# A nanobody against a ParE-like toxin domain

A phenylalanine sits on a strand of the target, a bacterial ParE-like toxin domain-containing protein, with a tryptophan next in the chain. Around it lie isoleucines, a leucine-rich helix and a lysine from another helix. This is the surface the nanobody binder faces.

Target: MKSETTEKFRLLFAAAPKDCQIRIRGAYRLWKKNPLHPSLRFKKVHPCLPIYSARVDLDWRAVGILEESTLIWFWVGPHQQYEALLKLLLNR

Starting binder: QVQLQESGGGSVQPGGSLTLSCAASGYTDGIYVMGWFRQAPGKENEGVAAIIVPVGYTTYADSVKGRFTISRDNAKDTVYLRMNSLKPEDTAIYYCASRVLDPETSEVYIYWGQGTQVTVSS

Residues are numbered sequentially along each chain, without an antibody numbering scheme, and mutations always belong to the binder. All structures and binding effects here are model predictions, so experiments could tell a different story. Each variant is made from the running best, initially the starting binder, and compared with it.

## CDR2 and the target's strands

I52T/Y57E changes two CDR2 residues: I52 rests on the target's L89, and Y57 lies across its L49, P50, I65 and E67. The binder's predicted hold loosens sharply. No reliable pose emerges. Both mutations remove nonpolar surface, and a glutamate might also repel the target's E67, but their effects cannot be separated.

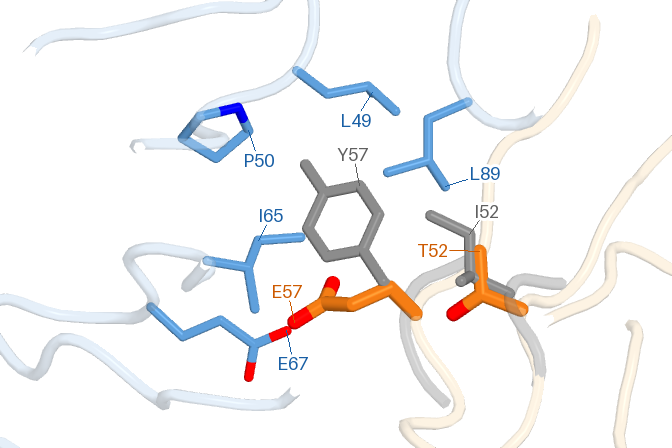
Y57E and I52T overlaid on the earlier pose near target L49, P50, I65, E67 and L89, with old side chains gray, new ones orange and target residues blue. In every panel, a dashed line is a polar contact in that particular model; a bond that most other predictions lack is treated as absent in the text.

V55T/Y57A/R99N alters Y57 again, along with V55, which touches the target's F74, and CDR3's R99, which hydrogen-bonds to the target's L88 backbone and lies against R92. The combination is predicted to strongly disfavor complex formation. Again the binder cannot be placed with confidence, perhaps because several anchors weaken at once.

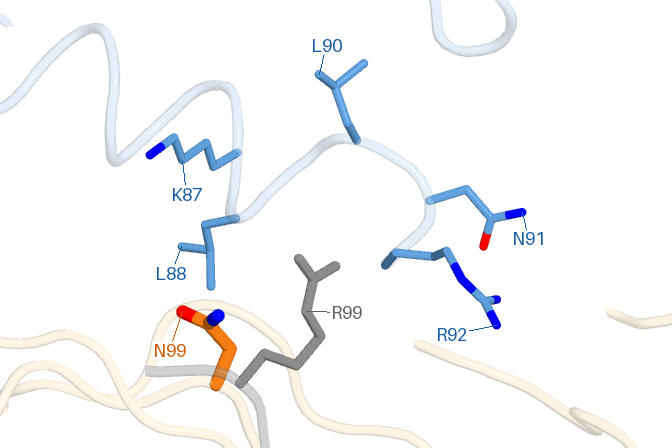
R99N overlaid on the earlier pose near target L88, N91 and R92.

Y57F removes only the hydroxyl from the ring spanning the target's L49, P50, I65 and E67. The variant is expected to bind about as well as the running best, which stays in place. F57 keeps all those neighbors except E67, suggesting that the hydroxyl contributes little in this pose.

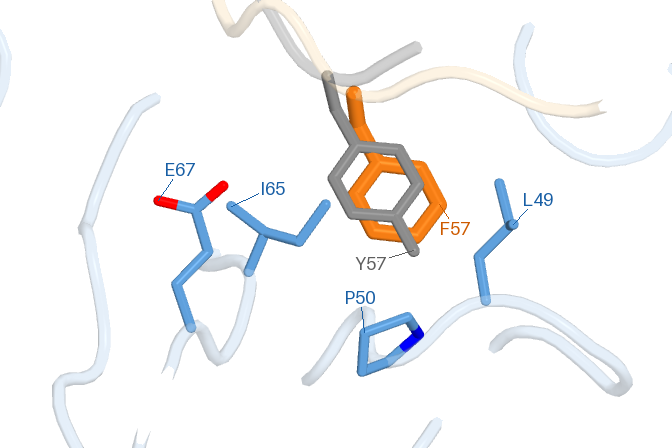
Y57F beside target L49, P50, I65 and E67.

V55W/P103E/S106A replaces the valine on the target's F74 and two CDR3 residues: P103 grazes the target's Q81, and S106 grazes Q80, Q81 and A84. The modelled hold tightens, making this the running best.

In a shifted pose, W55 covers the target's L49, I51, I65 and F74. E103 forms a salt bridge with K8 and a backbone hydrogen bond to Q81, while A106 settles against Q80 and Q81. Greater burial and charge pairing could both help, though no single mutation can claim the gain.

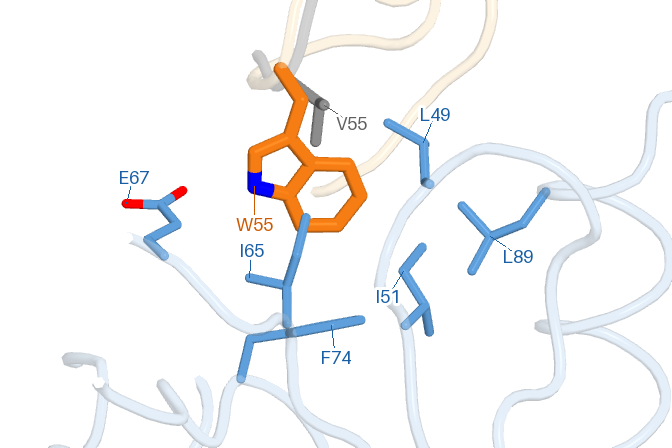
V55W among target L49, I51, I65 and F74, with the old binder overlaid on the new pose.

## Along the leucine-rich helix

Y32F/A106L changes CDR1's Y32, which brushes the target's L88, and the alanine against its Q80 and Q81. The computed effect is to disfavor complex formation. F32 makes no lasting contact, L106 retains only Q81, and the binder's L101 leaves the target's L85. Leucine may be too bulky beside the glutamines, although the change at 32 could also matter.

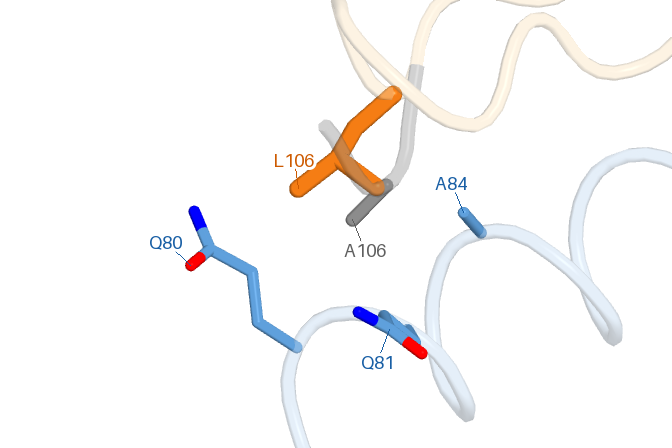
A106L beside target Q80, Q81 and A84.

L101W enlarges the leucine lying on the target's A84 and L85. The variant is expected to bind less tightly than the running best. Yet W101 keeps both neighbors and adds the target's W75 and L88. The contacts do not explain the loss, a reminder that touching more residues need not mean fitting better.

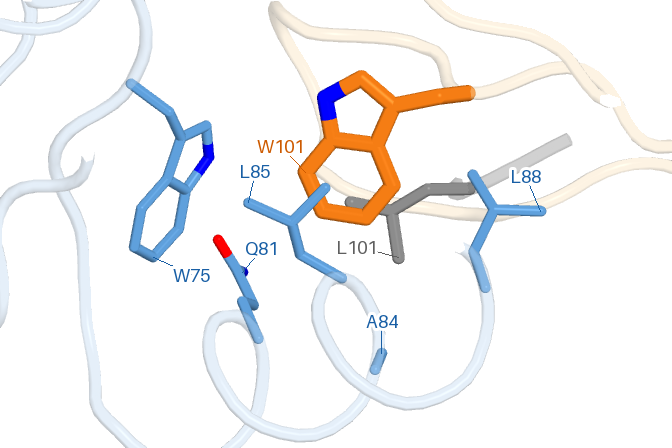
L101W among target W75, A84, L85 and L88.

## The edge of CDR2

Y57F returns in a different setting, since Y57 now lies against the target's H46, C48 and L49. The predicted hold tightens, and the variant becomes the running best.

The pose shifts, placing F57 on the target's I65 and F74, W55 against T6 and K8, and the binder's I31 against K8. Without its hydroxyl, the ring may be easier to bury on this nonpolar patch. The same mutation was neutral earlier, so its value appears to depend on the surrounding residues.

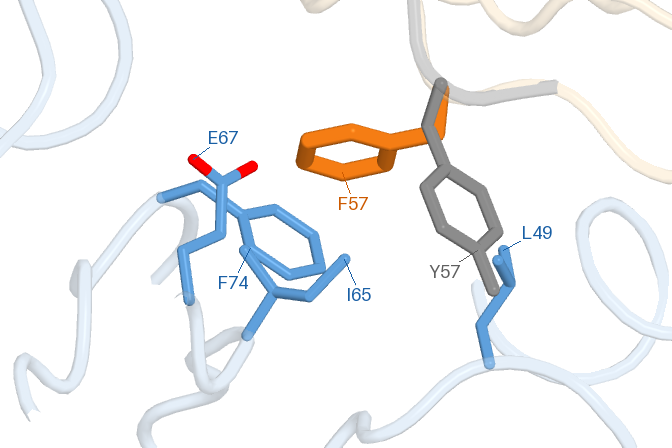
Y57F near target L49, I65, E67 and F74, with the old binder overlaid on the new pose.

## CDR1 and CDR3 around L88

Y32S/V100Y/A106G changes two residues that only skim the target's L88, plus the alanine against Q80 and Q81. Complex formation is predicted to be essentially unaffected, and the running best stands. S32 and Y100 still skim L88, while G106 just reaches A84. These peripheral positions seem to have some latitude in this pose.

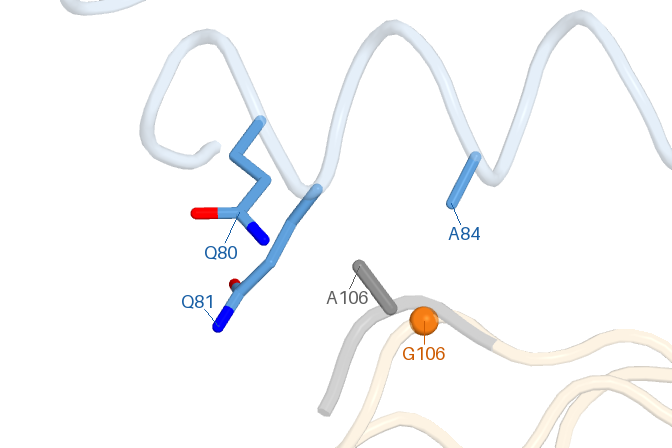
A106G beside target Q80, Q81 and A84.

I31Y/R99W/V100F introduces aromatic rings. I31 touches the target's K8 and L88, V100 brushes L88, and R99 lies along L88 and N91, hydrogen-bonding to their backbones. The variant is expected to bind far less tightly than the running best.

The binder shifts. Y31 touches the target's K8 and F74 and bonds to the F74 backbone, W99 meets W75, L85 and L88, and F100 finds no steady partner. The new packing may be poor compensation for arginine's hydrogen bonds.

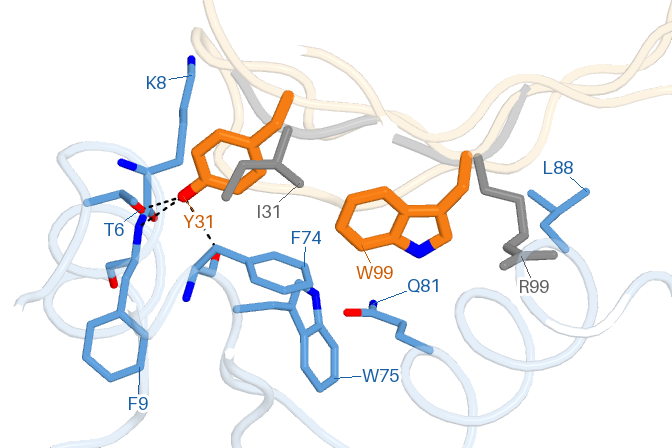
R99W and I31Y near target K8, F74, W75 and L88, with the old binder overlaid on the new pose.

F57I/R99K/V108I replaces the ring on the target's I65 and F74, the arginine bonded to L88 and N91, and a valine grazing A84, K87 and L88. The modelled hold loosens greatly.

I57 reaches only the target's L49, I108 rests on K87 and L88, and K99 bonds to N91 alone. I31 and W55 both leave the target's K8. Lysine keeps the charge but lacks arginine's broad hydrogen-bonding group, which may matter alongside the lost ring.

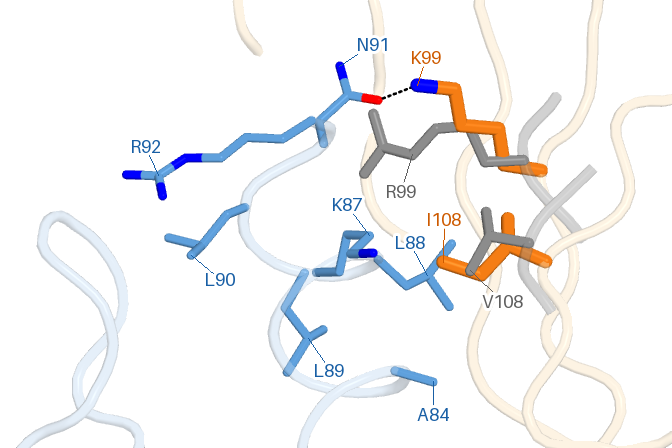
R99K and V108I near target K87, L88, N91 and R92.

## Around the rim of the site

F57R/T105D puts charges in place of the ring on the target's I65 and F74 and a threonine that brushes Q80. The pair is predicted to disfavor complex formation. As the pose shifts, R57 lies against the target's C48 and L49, D105 has no stable contact, and I31 and W55 lose K8. Arginine is plausibly a poor substitute on a nonpolar patch.

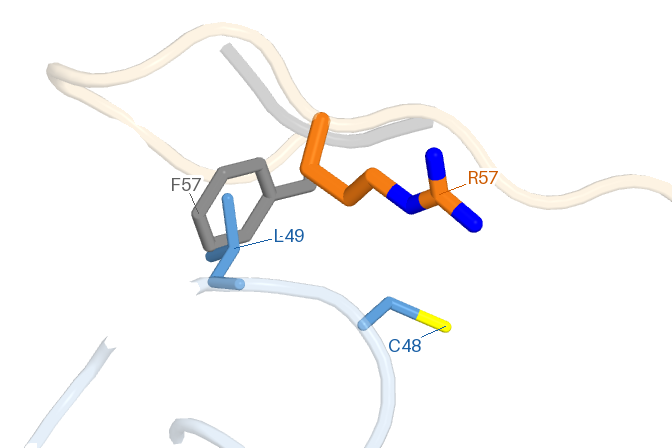
F57R beside target C48 and L49, with the old binder overlaid on the new pose.

I31F/V33A/T58V changes I31, on the target's K8 and L88, V33, also on L88, and T58, just within reach of L49. Predicted binding is much weaker than that of the running best. F31 trades L88 for the target's W75, A33 hardly reaches L88, and V58 remains marginal. The binder's L101 also leaves L88, so uncovering that leucine may explain the loss.

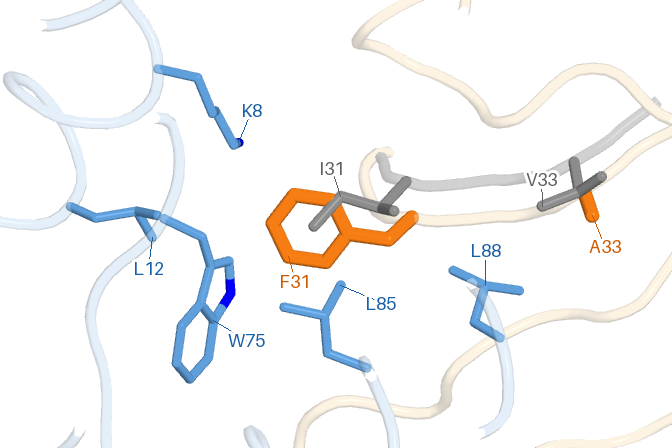
I31F and V33A near target K8, W75, L85 and L88.

T59S/E103Y/A106W alters the threonine on the target's L49, the glutamate paired with K8, and the alanine against Q80 and Q81. The computed hold slackens considerably. S59 only grazes the target's R92, Y103 touches K8 without a salt bridge, and W106 meets W75, Q81 and A84. Lost charge pairing and added bulk are both plausible causes.

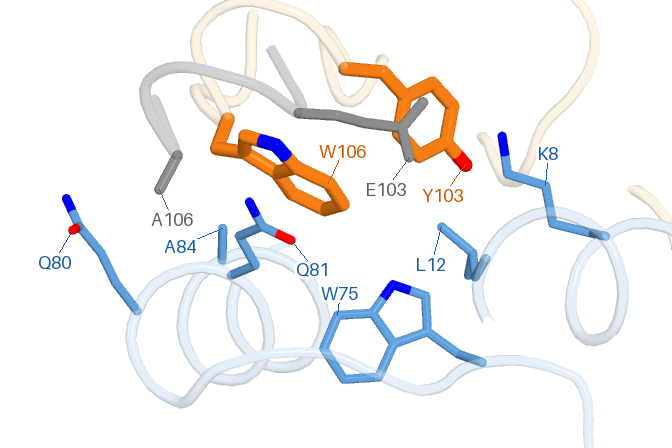
A106W and E103Y near target K8, W75, Q81 and A84.

R99D/V100P/E103D changes the arginine bonded to the target's L88 and N91, the valine skimming L88, and the glutamate paired with K8. Complex formation is predicted to be strongly disfavored. No dependable pose remains to inspect. Aspartate cannot donate arginine's hydrogen bonds, proline may distort CDR3, and the shorter acid at 103 may fall short of the lysine.

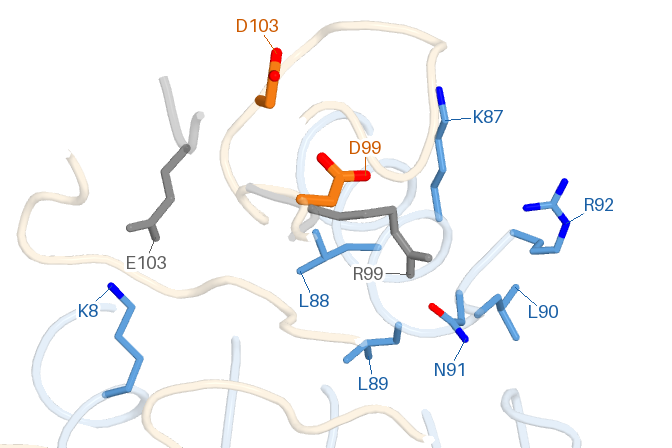
R99D and E103D overlaid on the earlier pose near target K8, L88, N91 and R92.

## Between K8 and F74

W55V restores the starting valine in place of the tryptophan touching the target's T6, K8 and F74. The variant is expected to bind far less tightly than the running best. V55 sits on the target's I65 and F74, F57 leaves F74, and E103 loses its salt bridge. In this setting, tryptophan may help keep the binder seated against K8.

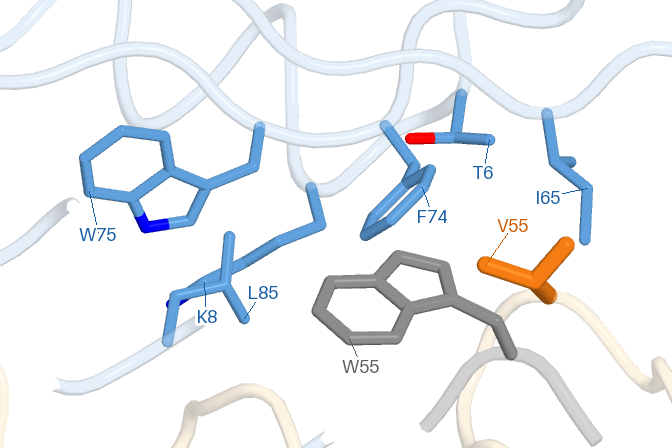
W55V near target T6, K8, I65 and F74.

G30N adds a side chain at a CDR1 position that has no steady contact with the target. The predicted hold loosens sharply. N30 does hydrogen-bond to the target's K8, but the pose shifts, I31 loses K8, and W55 loses both T6 and K8. The new bond seems to come at the expense of existing packing.

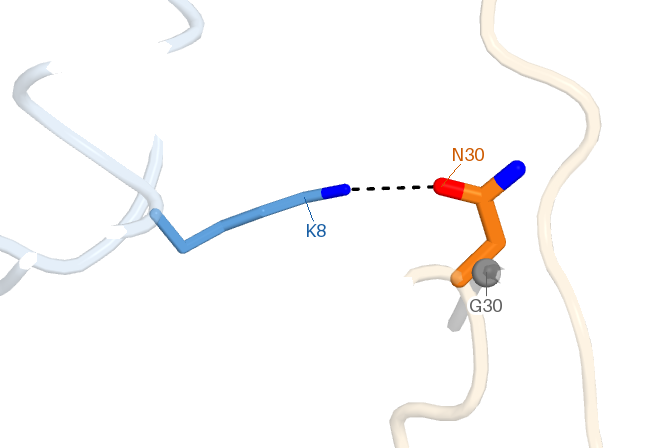
G30N beside target K8.

W55L puts a midsized nonpolar residue in place of the ring against the target's T6, K8 and F74. The mutation is predicted to strongly disfavor complex formation. L55 retains only F74, which F57 no longer touches. Like valine, leucine apparently cannot span the distance to K8.

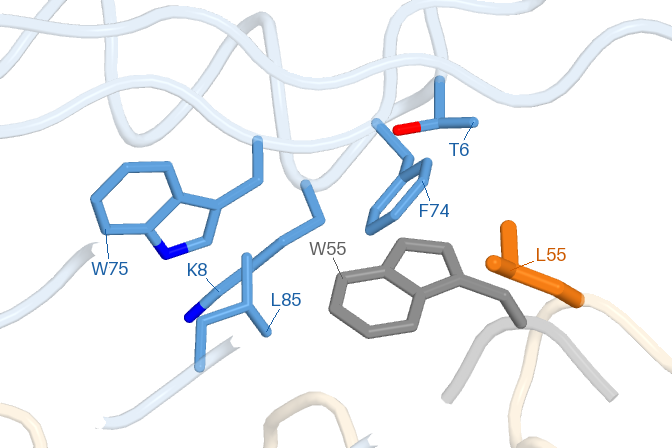
W55L near target T6, K8 and F74.

I31T/L101I/A106N changes the residues lying on the target's K8 and L88, on A84 and L88, and on Q80 and Q81, respectively. The variant is expected to bind much more weakly than the running best. T31 keeps only L88, N106 keeps only Q80, and I101 retains both neighbors. E103's salt bridge also disappears, so a weakened grip on K8 may be responsible.

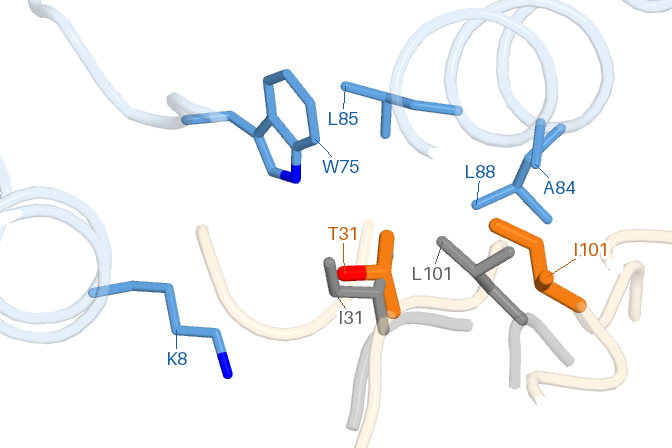
L101I and I31T near target K8, A84, L85 and L88.

G30N/W55V combines two mutations already seen separately, at the glycine with no steady contact and the tryptophan on the target's T6, K8 and F74. The modelled hold tightens, and this variant becomes the running best.

N30 and the backbone of the binder's D29 hydrogen-bond to the target's K8, while Y32 packs against K8 and W75. V55 nestles among the target's I65, I72 and F74. Each mutation alone caused a large predicted loss, so they appear to depend on each other. Asparagine and tryptophan may compete for room near K8, whereas valine leaves that room free for CDR1.

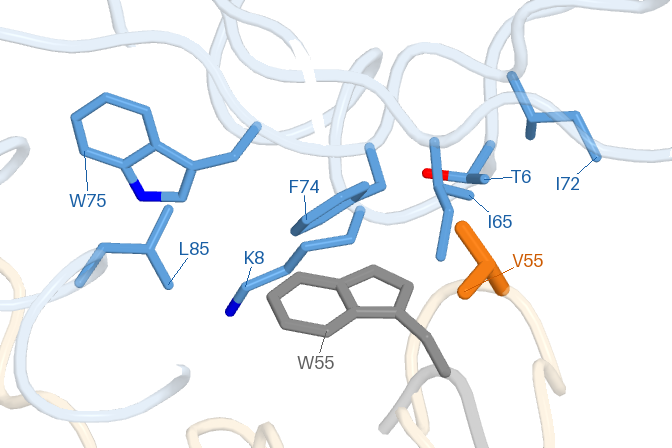
W55V near target K8, I65, I72 and F74.

## The complex as a whole

The best design overall carries G30N/Y57F/P103E/S106A, with position 55 back at its original valine. It is predicted to bind far better than the starting binder, and its interface is modelled with confidence.

Final binder: QVQLQESGGGSVQPGGSLTLSCAASGYTDNIYVMGWFRQAPGKENEGVAAIIVPVGFTTYADSVKGRFTISRDNAKDTVYLRMNSLKPEDTAIYYCASRVLDEETAEVYIYWGQGTQVTVSS

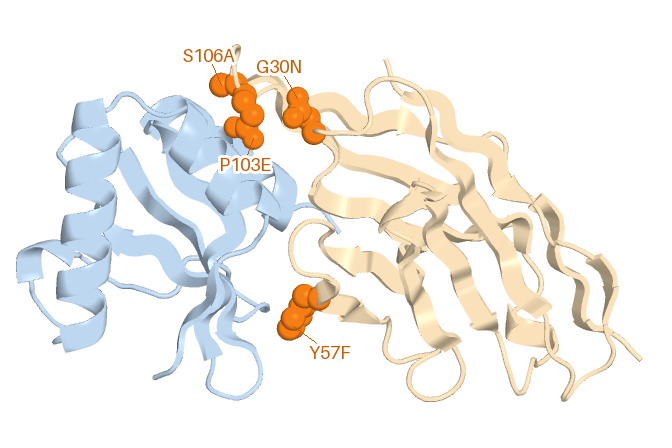
The final complex, with the target pale blue, the binder pale orange and side chains that differ from the start shown as orange spheres.

## What this target asks of a binder

The predictions favor nonpolar cover for the target's strands, supplied by binder positions 55 and 57. V55 ends up on the target's I65, I72 and F74, and F57 on P50, I65 and E67. Every variant with a nonaromatic residue at 57 fares worse, though each carries other mutations too.

The target's K8 needs a compatible set of partners. With G30, the binder does best with W55. With N30 hydrogen-bonding to the lysine, the smaller V55 is favored, so these positions should be chosen together. Glutamate is the favored residue tried at 103, although in the final pose it touches the target's L12 and hydrogen-bonds to W75 and Q81 instead of pairing with K8.

Along the leucine-rich helix, the binder's Y32, V33, L101 and V108 cover the target's A84, L85 and L88, while R99 bonds to the backbone of L88, N91 and R92. The predictions favor keeping that arginine, isoleucine at 31 and a small residue at 106, though this evidence comes from combined mutations. They argue against tryptophan at 101, charge at 57, and adding bulk or a hydrogen bond without considering what it displaces.